The target was a cyclophilin-like domain-containing protein.

Target sequence: MINLQIGERNLTAELEGNSSAQAFLELLQEGPVTVQMHDYGNFEKVGPLPTSLPENNQQITTEPGDIILYQGNSITVYYDVNTWNFTRLGRVQGVTQQELKDILGEGDVAITFTLSNS

Starting minibinder sequence: ESFRERIRRVREEFEINLAAFLELQEDKYGGVDLADPANADALREFLDAVARFLDQARDQARAILQ

In silico complex, binder last:
């Protein structure tokens, strides 16, 4: 499990069981990662990672809450549906699409990724 | 599903994802004069990203048509 801190809200996400998600977890073991996210296409927030991660691209139709590694060097949080060749890192738990959109807000948003206590 | 329908899906997915890809590239490089030799590394990075996008588009089209 990992945490997404977005303003005053804290969301949790379950990581996928692939080597890309493992690399992301290892990055977070070194400390929190804050990503300055931008909204493109009206379905996602996207921003740069501090390092590239290995890709495991597959045909994915996203669901609200999907956390996607894009081009190996960008992380995205989807709040709507899109189909493409993506690597899924995990999925935000316990929110509806509308709740997620409200939390993410319009436009730019900063998301801090941290490890959860288990 | 007919070939015509599959080609329409290829186009639709490509258009949506190309637009998102280009918005990201414009945000990242829009303030950079990529014709300036001083920015050769940034140009190389952009062209590499284009190549990766096109490879993924080919793979996506293959998945739709097979």
């Amino acid at each position: 499990m990992i945490n997404l801190q977005i303003g005053e809200r804290n969301l949790t996400a379950e990581l996928e069981g692939n080597s890309s998600a493992q690399a992301f977890l290892e990055l977070l073991q070194e400390g929190p990662v804050t990503v300055q996210m931008h909204d493109y296409g009206n379905f996602e927030k996207v921003g740069p990672l501090p390092t590239s991660l290995p890709e495991n691209n597959q045909q994915i139709t996203t669901e609200p809450g999907d956390i996607i590694l894009y081009q190996g060097n960008s992380i995205t949080v989807y709040y709507d549906v899109n189909t493409w060749n993506f690597t899924r890192l995990g999925r935000v738990q316990g929110v509806t699409q509308q709740e997620l959109k409200d939390i993410l807000g319009e436009g730019d948003v900063a998301i801090t990724f941290t490890l959860s206590n288990s | 599903e007919s070939f015509r329908e599959r080609i329409r899906r290829v186009r639709e997915e490509f258009e949506i994802n190309l637009a998102a890809f280009l918005e990201l590239q414009e945000d990242k490089y829009g303030g950079v004069d990529l014709a300036d030799p001083a920015n050769a590394d940034a140009l190389r990075e952009f062209l590499d990203a284009v190549a990766r996008f096109l490879d993924q588009a080919r793979d996506q089209a293959r998945a739709i048509l097979q």

All structures and effects described here were predicted by models, and none was tested by experiment.

The first design carried E23I and was predicted to be a far weaker binder than the starting sequence. Glu23, in the binder's first helix, had rested against the target's Tyr40, whereas the isoleucine variant could not be placed on the target with confidence. Branching close to the backbone may have suited this site poorly, but there were no reliable new contacts to show it. The mutation was discarded.

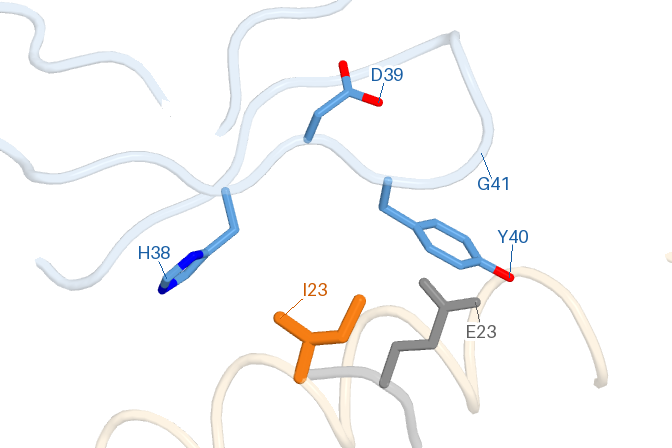
E23I beside target His38, Asp39, Tyr40 and Gly41, with the old side chain in gray, the new one in orange and target residues in blue. Dashes in these pictures mark polar contacts in a single prediction; a bond that most other predictions lack is treated as absent in the text.

When the binder carried I16E, A20I and D55R, its predicted affinity fell. Ile16 had packed against target Phe43, but glutamate there only grazed target Asn82. Ile20, like the alanine before it, merely brushed the region around target Tyr40, and binder position 55 had no steady partner. Exchanging a hydrophobic contact for a charge plausibly cost more than the binder recovered through new contacts from its Gln56 to target Trp84 and Asn85. The starting sequence was retained.

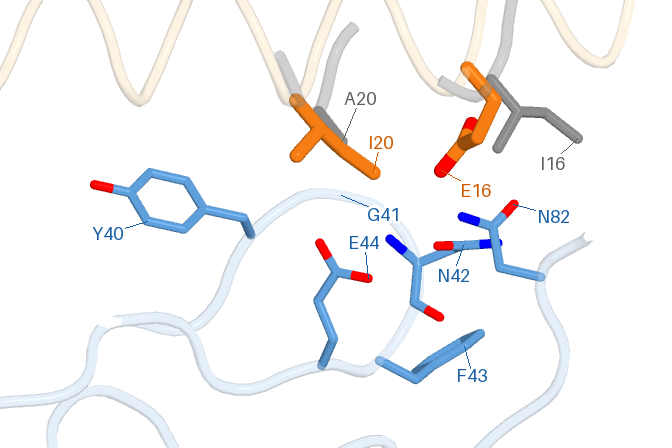
A20I and I16E with target Tyr40, Gly41, Phe43, Glu44 and Asn82.

Carrying A57L, the binder was expected to bind much like the starting design. Alanine and leucine at this position in the second helix both lay against target Trp84. The binder's Arg52 also came to touch target Gln71, and its Gln56 touched target Trp84, without evident benefit. The extra bulk seemed tolerated but unnecessary, and it was not kept.

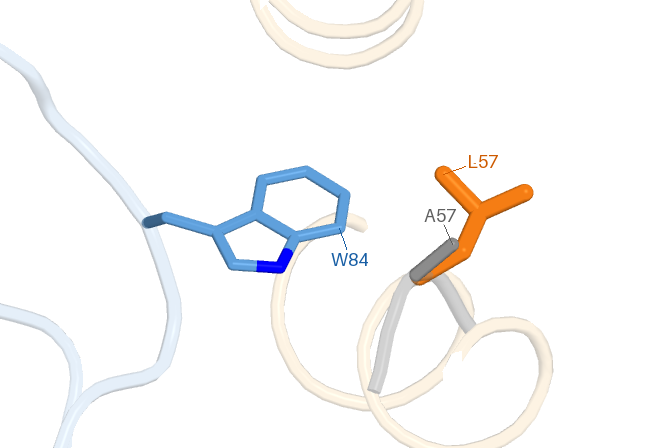
A57L next to target Trp84.

In the models, the variant with E23L, L24F and Q60N seemed to bind more strongly than the starting design. Leu23 preserved the packing against target Tyr40, while Phe24 kept leucine's contacts with target Tyr40 and Tyr70 and also reached Val46. Asn60 still hydrogen-bonded to target Gln59 and lay against Trp84, although the shorter amide no longer packed against that glutamine. Binder Arg52 gained a contact with target Gln71. This comparison could not divide the credit among the mutations, and all three were carried forward as the best design so far.

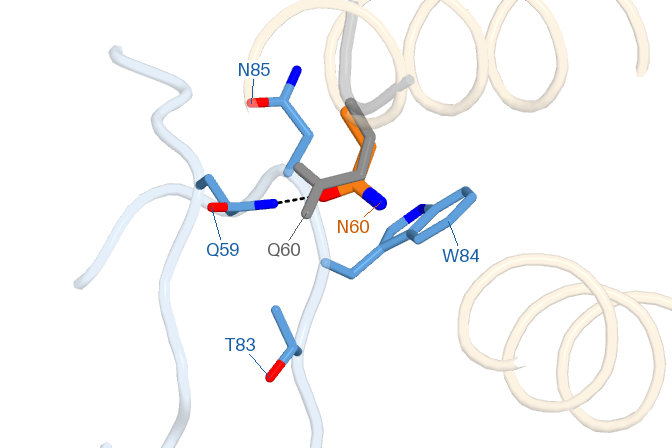
Q60N among target Gln59, Thr83, Trp84 and Asn85.

With I16V, Q56N and I64M, predicted binding weakened sharply. Val16 still met target Phe43, and Met64, like isoleucine, barely reached the target. The clearest change was at binder position 56, where glutamine had packed against target Trp84 and hydrogen-bonded to the backbone of Asn85. Asparagine, one methylene shorter, only packed against target Asn85. Lost reach was a likely cause, though not an isolated one, and the set was dropped.

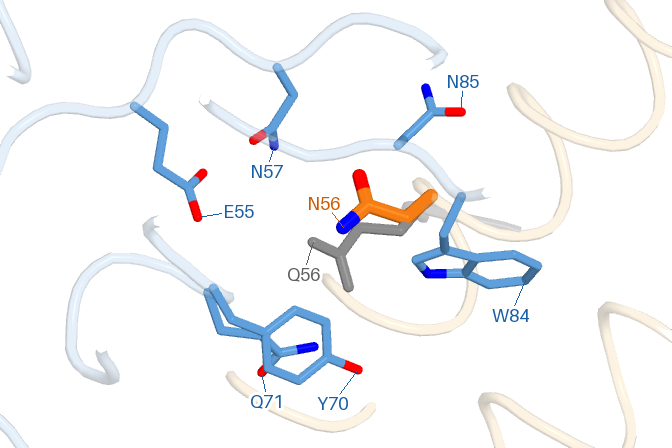
Q56N with target Tyr70, Gln71, Trp84 and Asn85.

Once D55R was introduced alone, the binder was computed to hold the target about as before. Neither aspartate nor arginine made a lasting contact with the target, which probably explained why a full reversal of charge mattered so little. The binder kept Asp55.

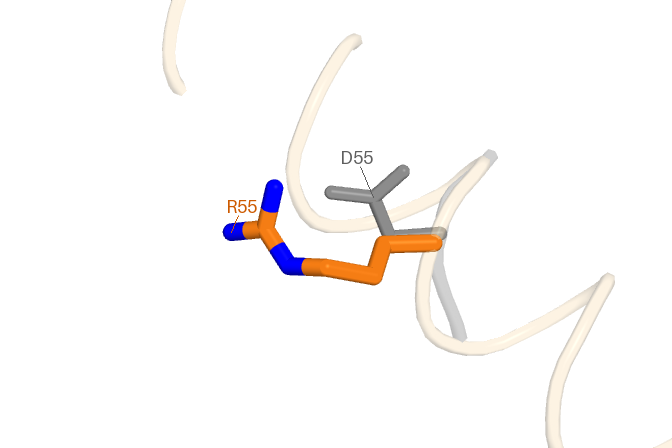
D55R, with no target residue near enough to be drawn.

The variant combining N17Y, F24Y and Q56M was predicted to be a far weaker binder than the best design so far. No dependable bound arrangement emerged, so only the former contacts offered clues. Binder Asn17 had hydrogen-bonded to target Asn82 and the backbone of Thr83 while touching Trp84, a compact network that tyrosine would be unlikely to reproduce. F24Y added a hydroxyl to a ring already packed against the target, and Q56M removed the amide that had bonded to target Asn85. Any of these could have contributed, and none was retained.

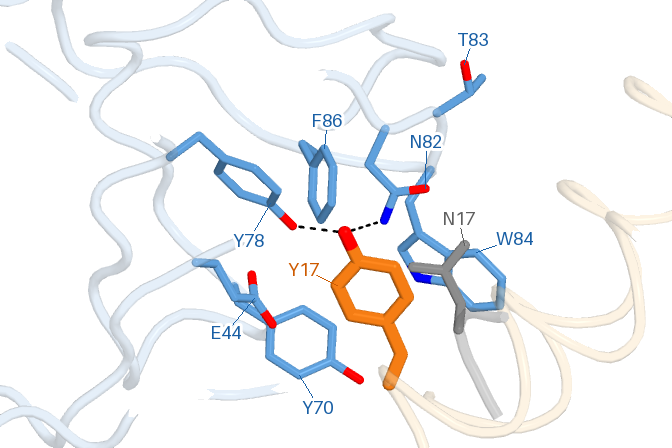
N17Y amid target Tyr70, Asn82, Thr83, Trp84 and Phe86.

When the binder carried L23E, F24L and R44E, its computed affinity held roughly steady. The first two mutations restored the original residues: Glu23 still lay against target Tyr40, and Leu24 met target Tyr40 and Tyr70 but not Val46. Binder position 44 had no steady contact in either form. Unless R44E had some hidden compensating effect, the earlier gain therefore owed most to Q60N. The best design so far kept Leu23, Phe24 and Arg44.

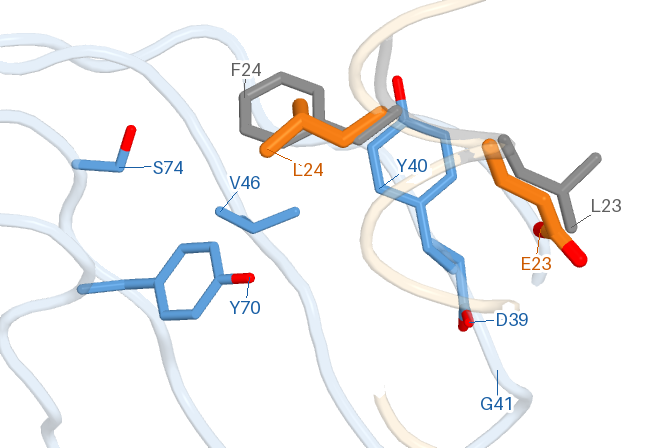
F24L and L23E against target Tyr40, Val46, Tyr70 and Ser74.

Carrying I64N, the binder was predicted to bind better than the best design so far. Isoleucine had only skimmed target Gln59, whereas asparagine formed a hydrogen bond with it. An amide can both donate and accept such bonds, and so was probably a better partner for glutamine than a hydrocarbon. Elsewhere, binder Ala20 settled against target Tyr40 and binder Gln56 against target Asn85, while binder Arg52 lost its packing with target Gln71. The mutation was carried forward.

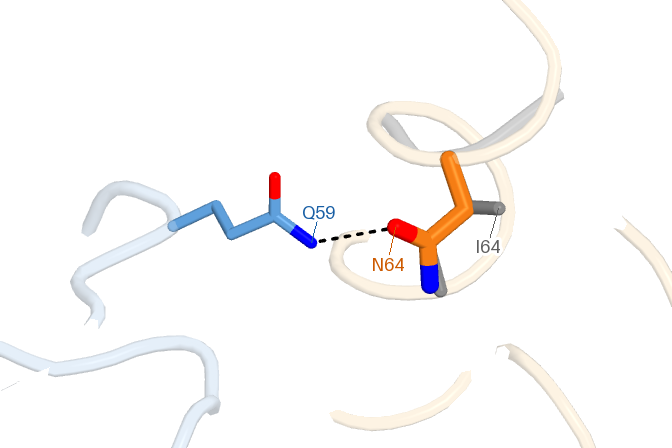
I64N beside target Gln59.

The variant with E13L, F24Y and A63R appeared in the models to bind far less strongly than the best design so far. Leu13 retained glutamate's packing against target Thr83 and Trp84, and Tyr24 kept phenylalanine's contacts while adding a hydrogen bond to target Ser74. Arg63, however, only grazed target Gln59, against which alanine had sat closely, and binder Asn64 lost its bond to the same residue. Packing from binder Ala20 and Gln56 to target Tyr40 and Asn85, respectively, also disappeared. The long arginine may have disturbed this end of the interface, although the other mutations could not be cleared. All were set aside.

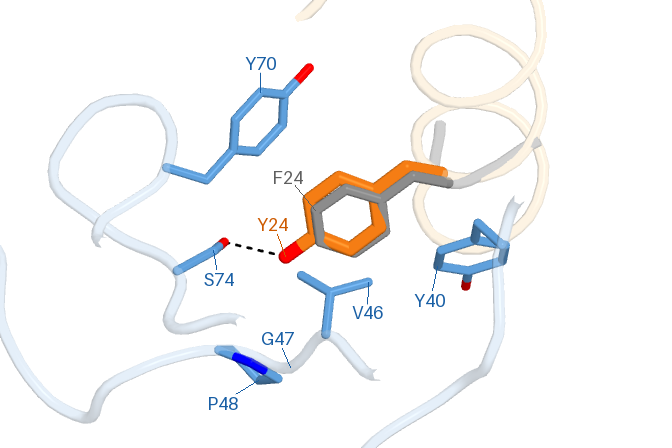
F24Y with target Tyr40, Val46, Tyr70 and Ser74.

With F24Y, R52Q and D59H, modelled binding weakened greatly. The binder's position on the target became uncertain, leaving no new contacts to interpret. Its Arg52 and Asp59 had scarcely touched the target, whereas Phe24 had been seated among target Tyr40, Val46, Tyr70 and Ser74. F24Y had now appeared in three designs that fared very poorly, suggesting that its hydroxyl was costly to accommodate, although it was never tried alone. The best design so far was unchanged.

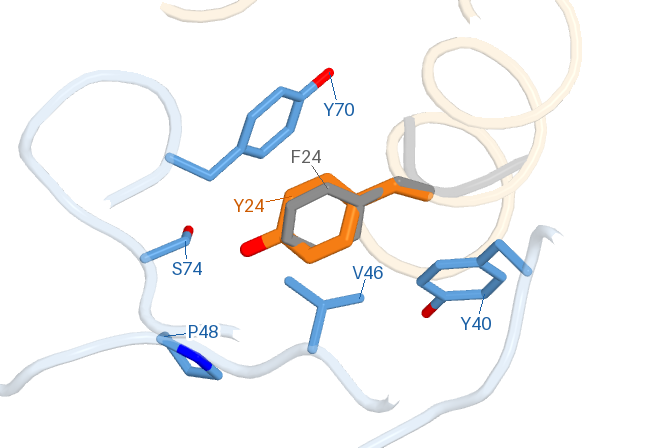
F24Y laid onto the earlier design's pose, near target Tyr40, Val46, Pro48, Tyr70 and Ser74.

Once N17M was introduced, the binder was predicted to hold the target far more loosely. Methionine packed against target Tyr70, Trp84 and Phe86, but gave up asparagine's hydrogen bonds to target Asn82 and the Thr83 backbone. Binder Ala20 also lost its packing with target Tyr40, as did binder Phe24 with target Tyr70. This single mutation suggested that the small amide set the first helix in place through directional bonds that hydrophobic contact could not replace. The binder kept Asn17.

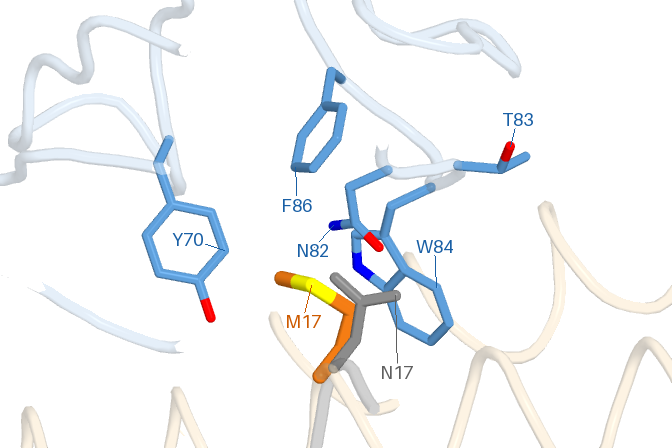
N17M among target Tyr70, Asn82, Thr83, Trp84 and Phe86.

The variant with I7R, Q25M and A49E was little different in predicted binding from the best design so far. Binder positions 7 and 25 had no steady target contact before or after. Ala49 had barely reached target Gln71, whereas Glu49 bonded to it through its own backbone. Binder Arg52 also engaged that glutamine, and binder Gln56 gained a hydrogen bond to target Trp84. The contacts did not explain why these additions brought no gain, and the mutations were not adopted.

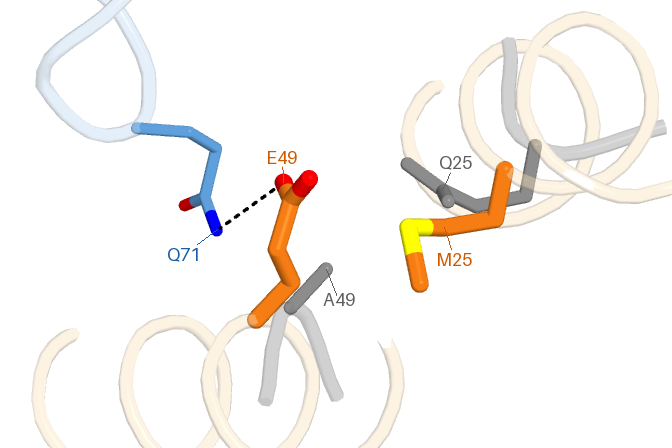
A49E and Q25M, shown with target Gln71.

When the binder carried A20I, Q25M and A49E, its predicted affinity rose. Ala20 had packed only against target Tyr40, but isoleucine spread across Tyr40, Gly41 and Phe43 of that loop. Glu49 made its backbone bond to target Gln71 and also side-chain bonds to target Gln71 and Asn73, while Met25 had no steady partner. Binder Phe21 and Arg52 gained contacts with target Gln71, although binder Phe24 left target Val46. All three mutations were carried forward.

Since Q25M and A49E had brought no gain alongside I7R, the fit of Ile20 against the target's aromatic loop was the likeliest source of improvement, perhaps together with Glu49. Its value seemed to depend on its surroundings, for it had barely reached that loop in the earlier design containing I16E.

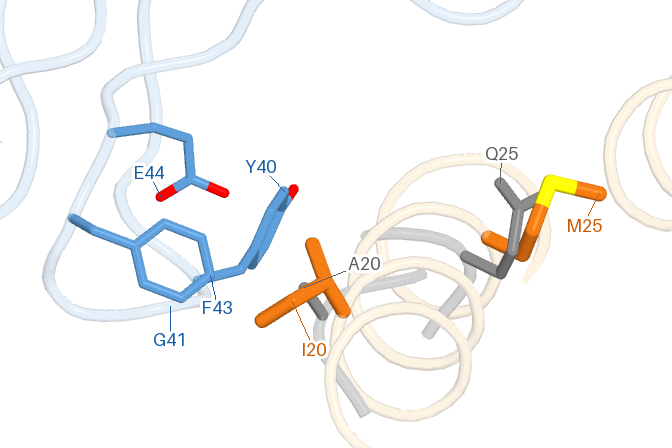
A20I and Q25M, shown with target Tyr40, Gly41, Phe43 and Glu44.

Carrying F24R, the binder was computed to bind worse than the best design so far. Arginine maintained the packing against target Tyr40 and Tyr70 and formed hydrogen bonds to target Gln71 and Ser74. At the same time, binder Glu49 lost its side-chain bonds to target Gln71 and Asn73, and binder Gln56 lost its bond to target Gln71. The new residue may thus have competed with an existing polar network. Phenylalanine was retained.

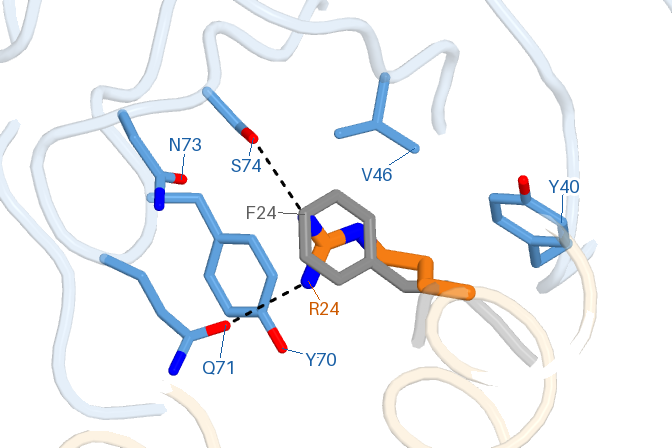
F24R among target Tyr40, Tyr70, Gln71, Asn73 and Ser74.

The variant with E13P, F21I and L23G seemed, by prediction, to bind far less strongly than the best design so far. No trustworthy complex was obtained. Binder Glu13 had lain against target Thr83 and Trp84, Phe21 against target Gln71, and Leu23 against target Tyr40. Proline lacks the backbone hydrogen that a helix uses for bonding, and glycine favors flexibility, so the first helix may have been destabilized as well as deprived of packing. The mutations were rejected.

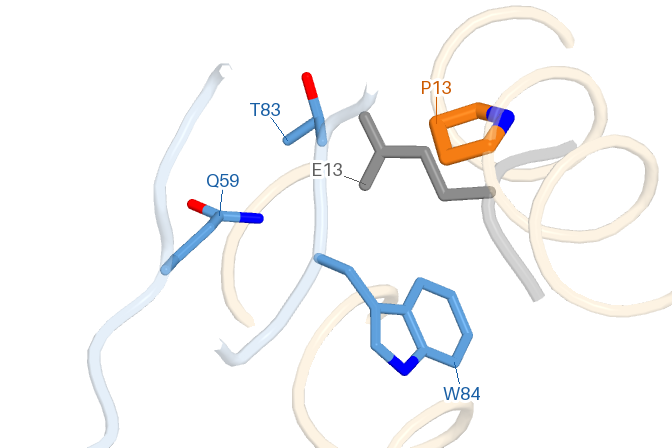
E13P near target Gln59, Thr83 and Trp84.

With F21R, L23E and Q56M, predicted binding weakened. Arg21 exchanged phenylalanine's contact with target Gln71 for a salt bridge to Glu44, a hydrogen bond to Tyr78 and packing against Tyr70, all on the target. Glu23 still met target Tyr40. Met56 touched target Tyr70, Gln71, Trp84 and Asn85 but lacked glutamine's hydrogen bonds. Binder Ile20 also withdrew from target Gly41, and binder Phe24 from target Tyr70 and Ser74. These losses apparently outweighed the new interactions, though no single mutation could be blamed, and none was kept.

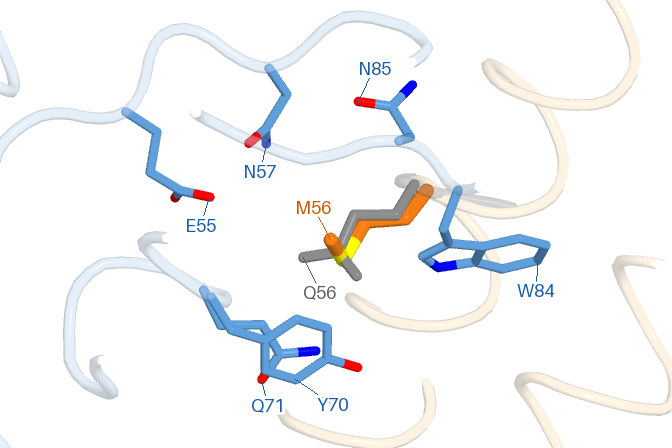
Q56M with target Tyr70, Gln71, Trp84 and Asn85.

The best design overall combined A20I, E23L, L24F, Q25M, A49E, Q60N and I64N. It was predicted to bind far better than the starting design, and its interface was modelled with confidence.

Final sequence: ESFRERIRRVREEFEINLAIFLLFMEDKYGGVDLADPANADALREFLDEVARFLDQARDNARANLQ

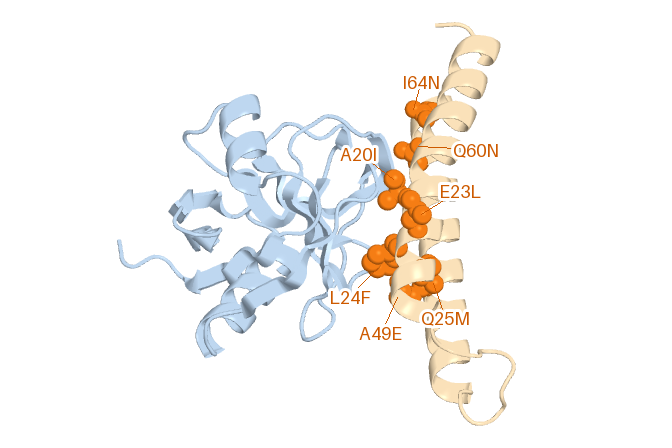
The whole final complex, with the target in pale blue, the binder in pale orange and side chains that differ from the start as orange spheres.

On the binder's first helix, the predictions favored hydrophobic cover for the target's aromatic residues: Ile16 on target Phe43, Ile20 across target Tyr40, Gly41 and Phe43, and phenylalanine or leucine at position 24 against target Tyr40 and Tyr70. Leucine or glutamate served at binder position 23, near the hydrogen bond from Asp27 to target Tyr40. Binder position 17 called for the small amide of asparagine, bonded to target Asn82 and Thr83.

On the second helix, the predictions favored polar side chains of suitable length. Asn60 and Asn64 paired with target Gln59, Gln56 with target Gln71 and Trp84, and Glu49 with target Gln71 and Asn73. The binder's Glu13, Phe53 and Ala57 completed the packing around target Trp84, while charge at binder positions 44 and 55 seemed to matter little.

The clearest things to avoid in the binder were methionine at 17, isoleucine at 23 and arginine at 24, each predicted to weaken binding on its own. Tyrosine at 24, glutamate at 16, arginine at 63, replacements for Gln56, and proline or glycine in the first helix were suspect on the weaker evidence of combined mutations. In these predictions, a new hydrogen bond or salt bridge tended not to help when several established contacts were lost with it.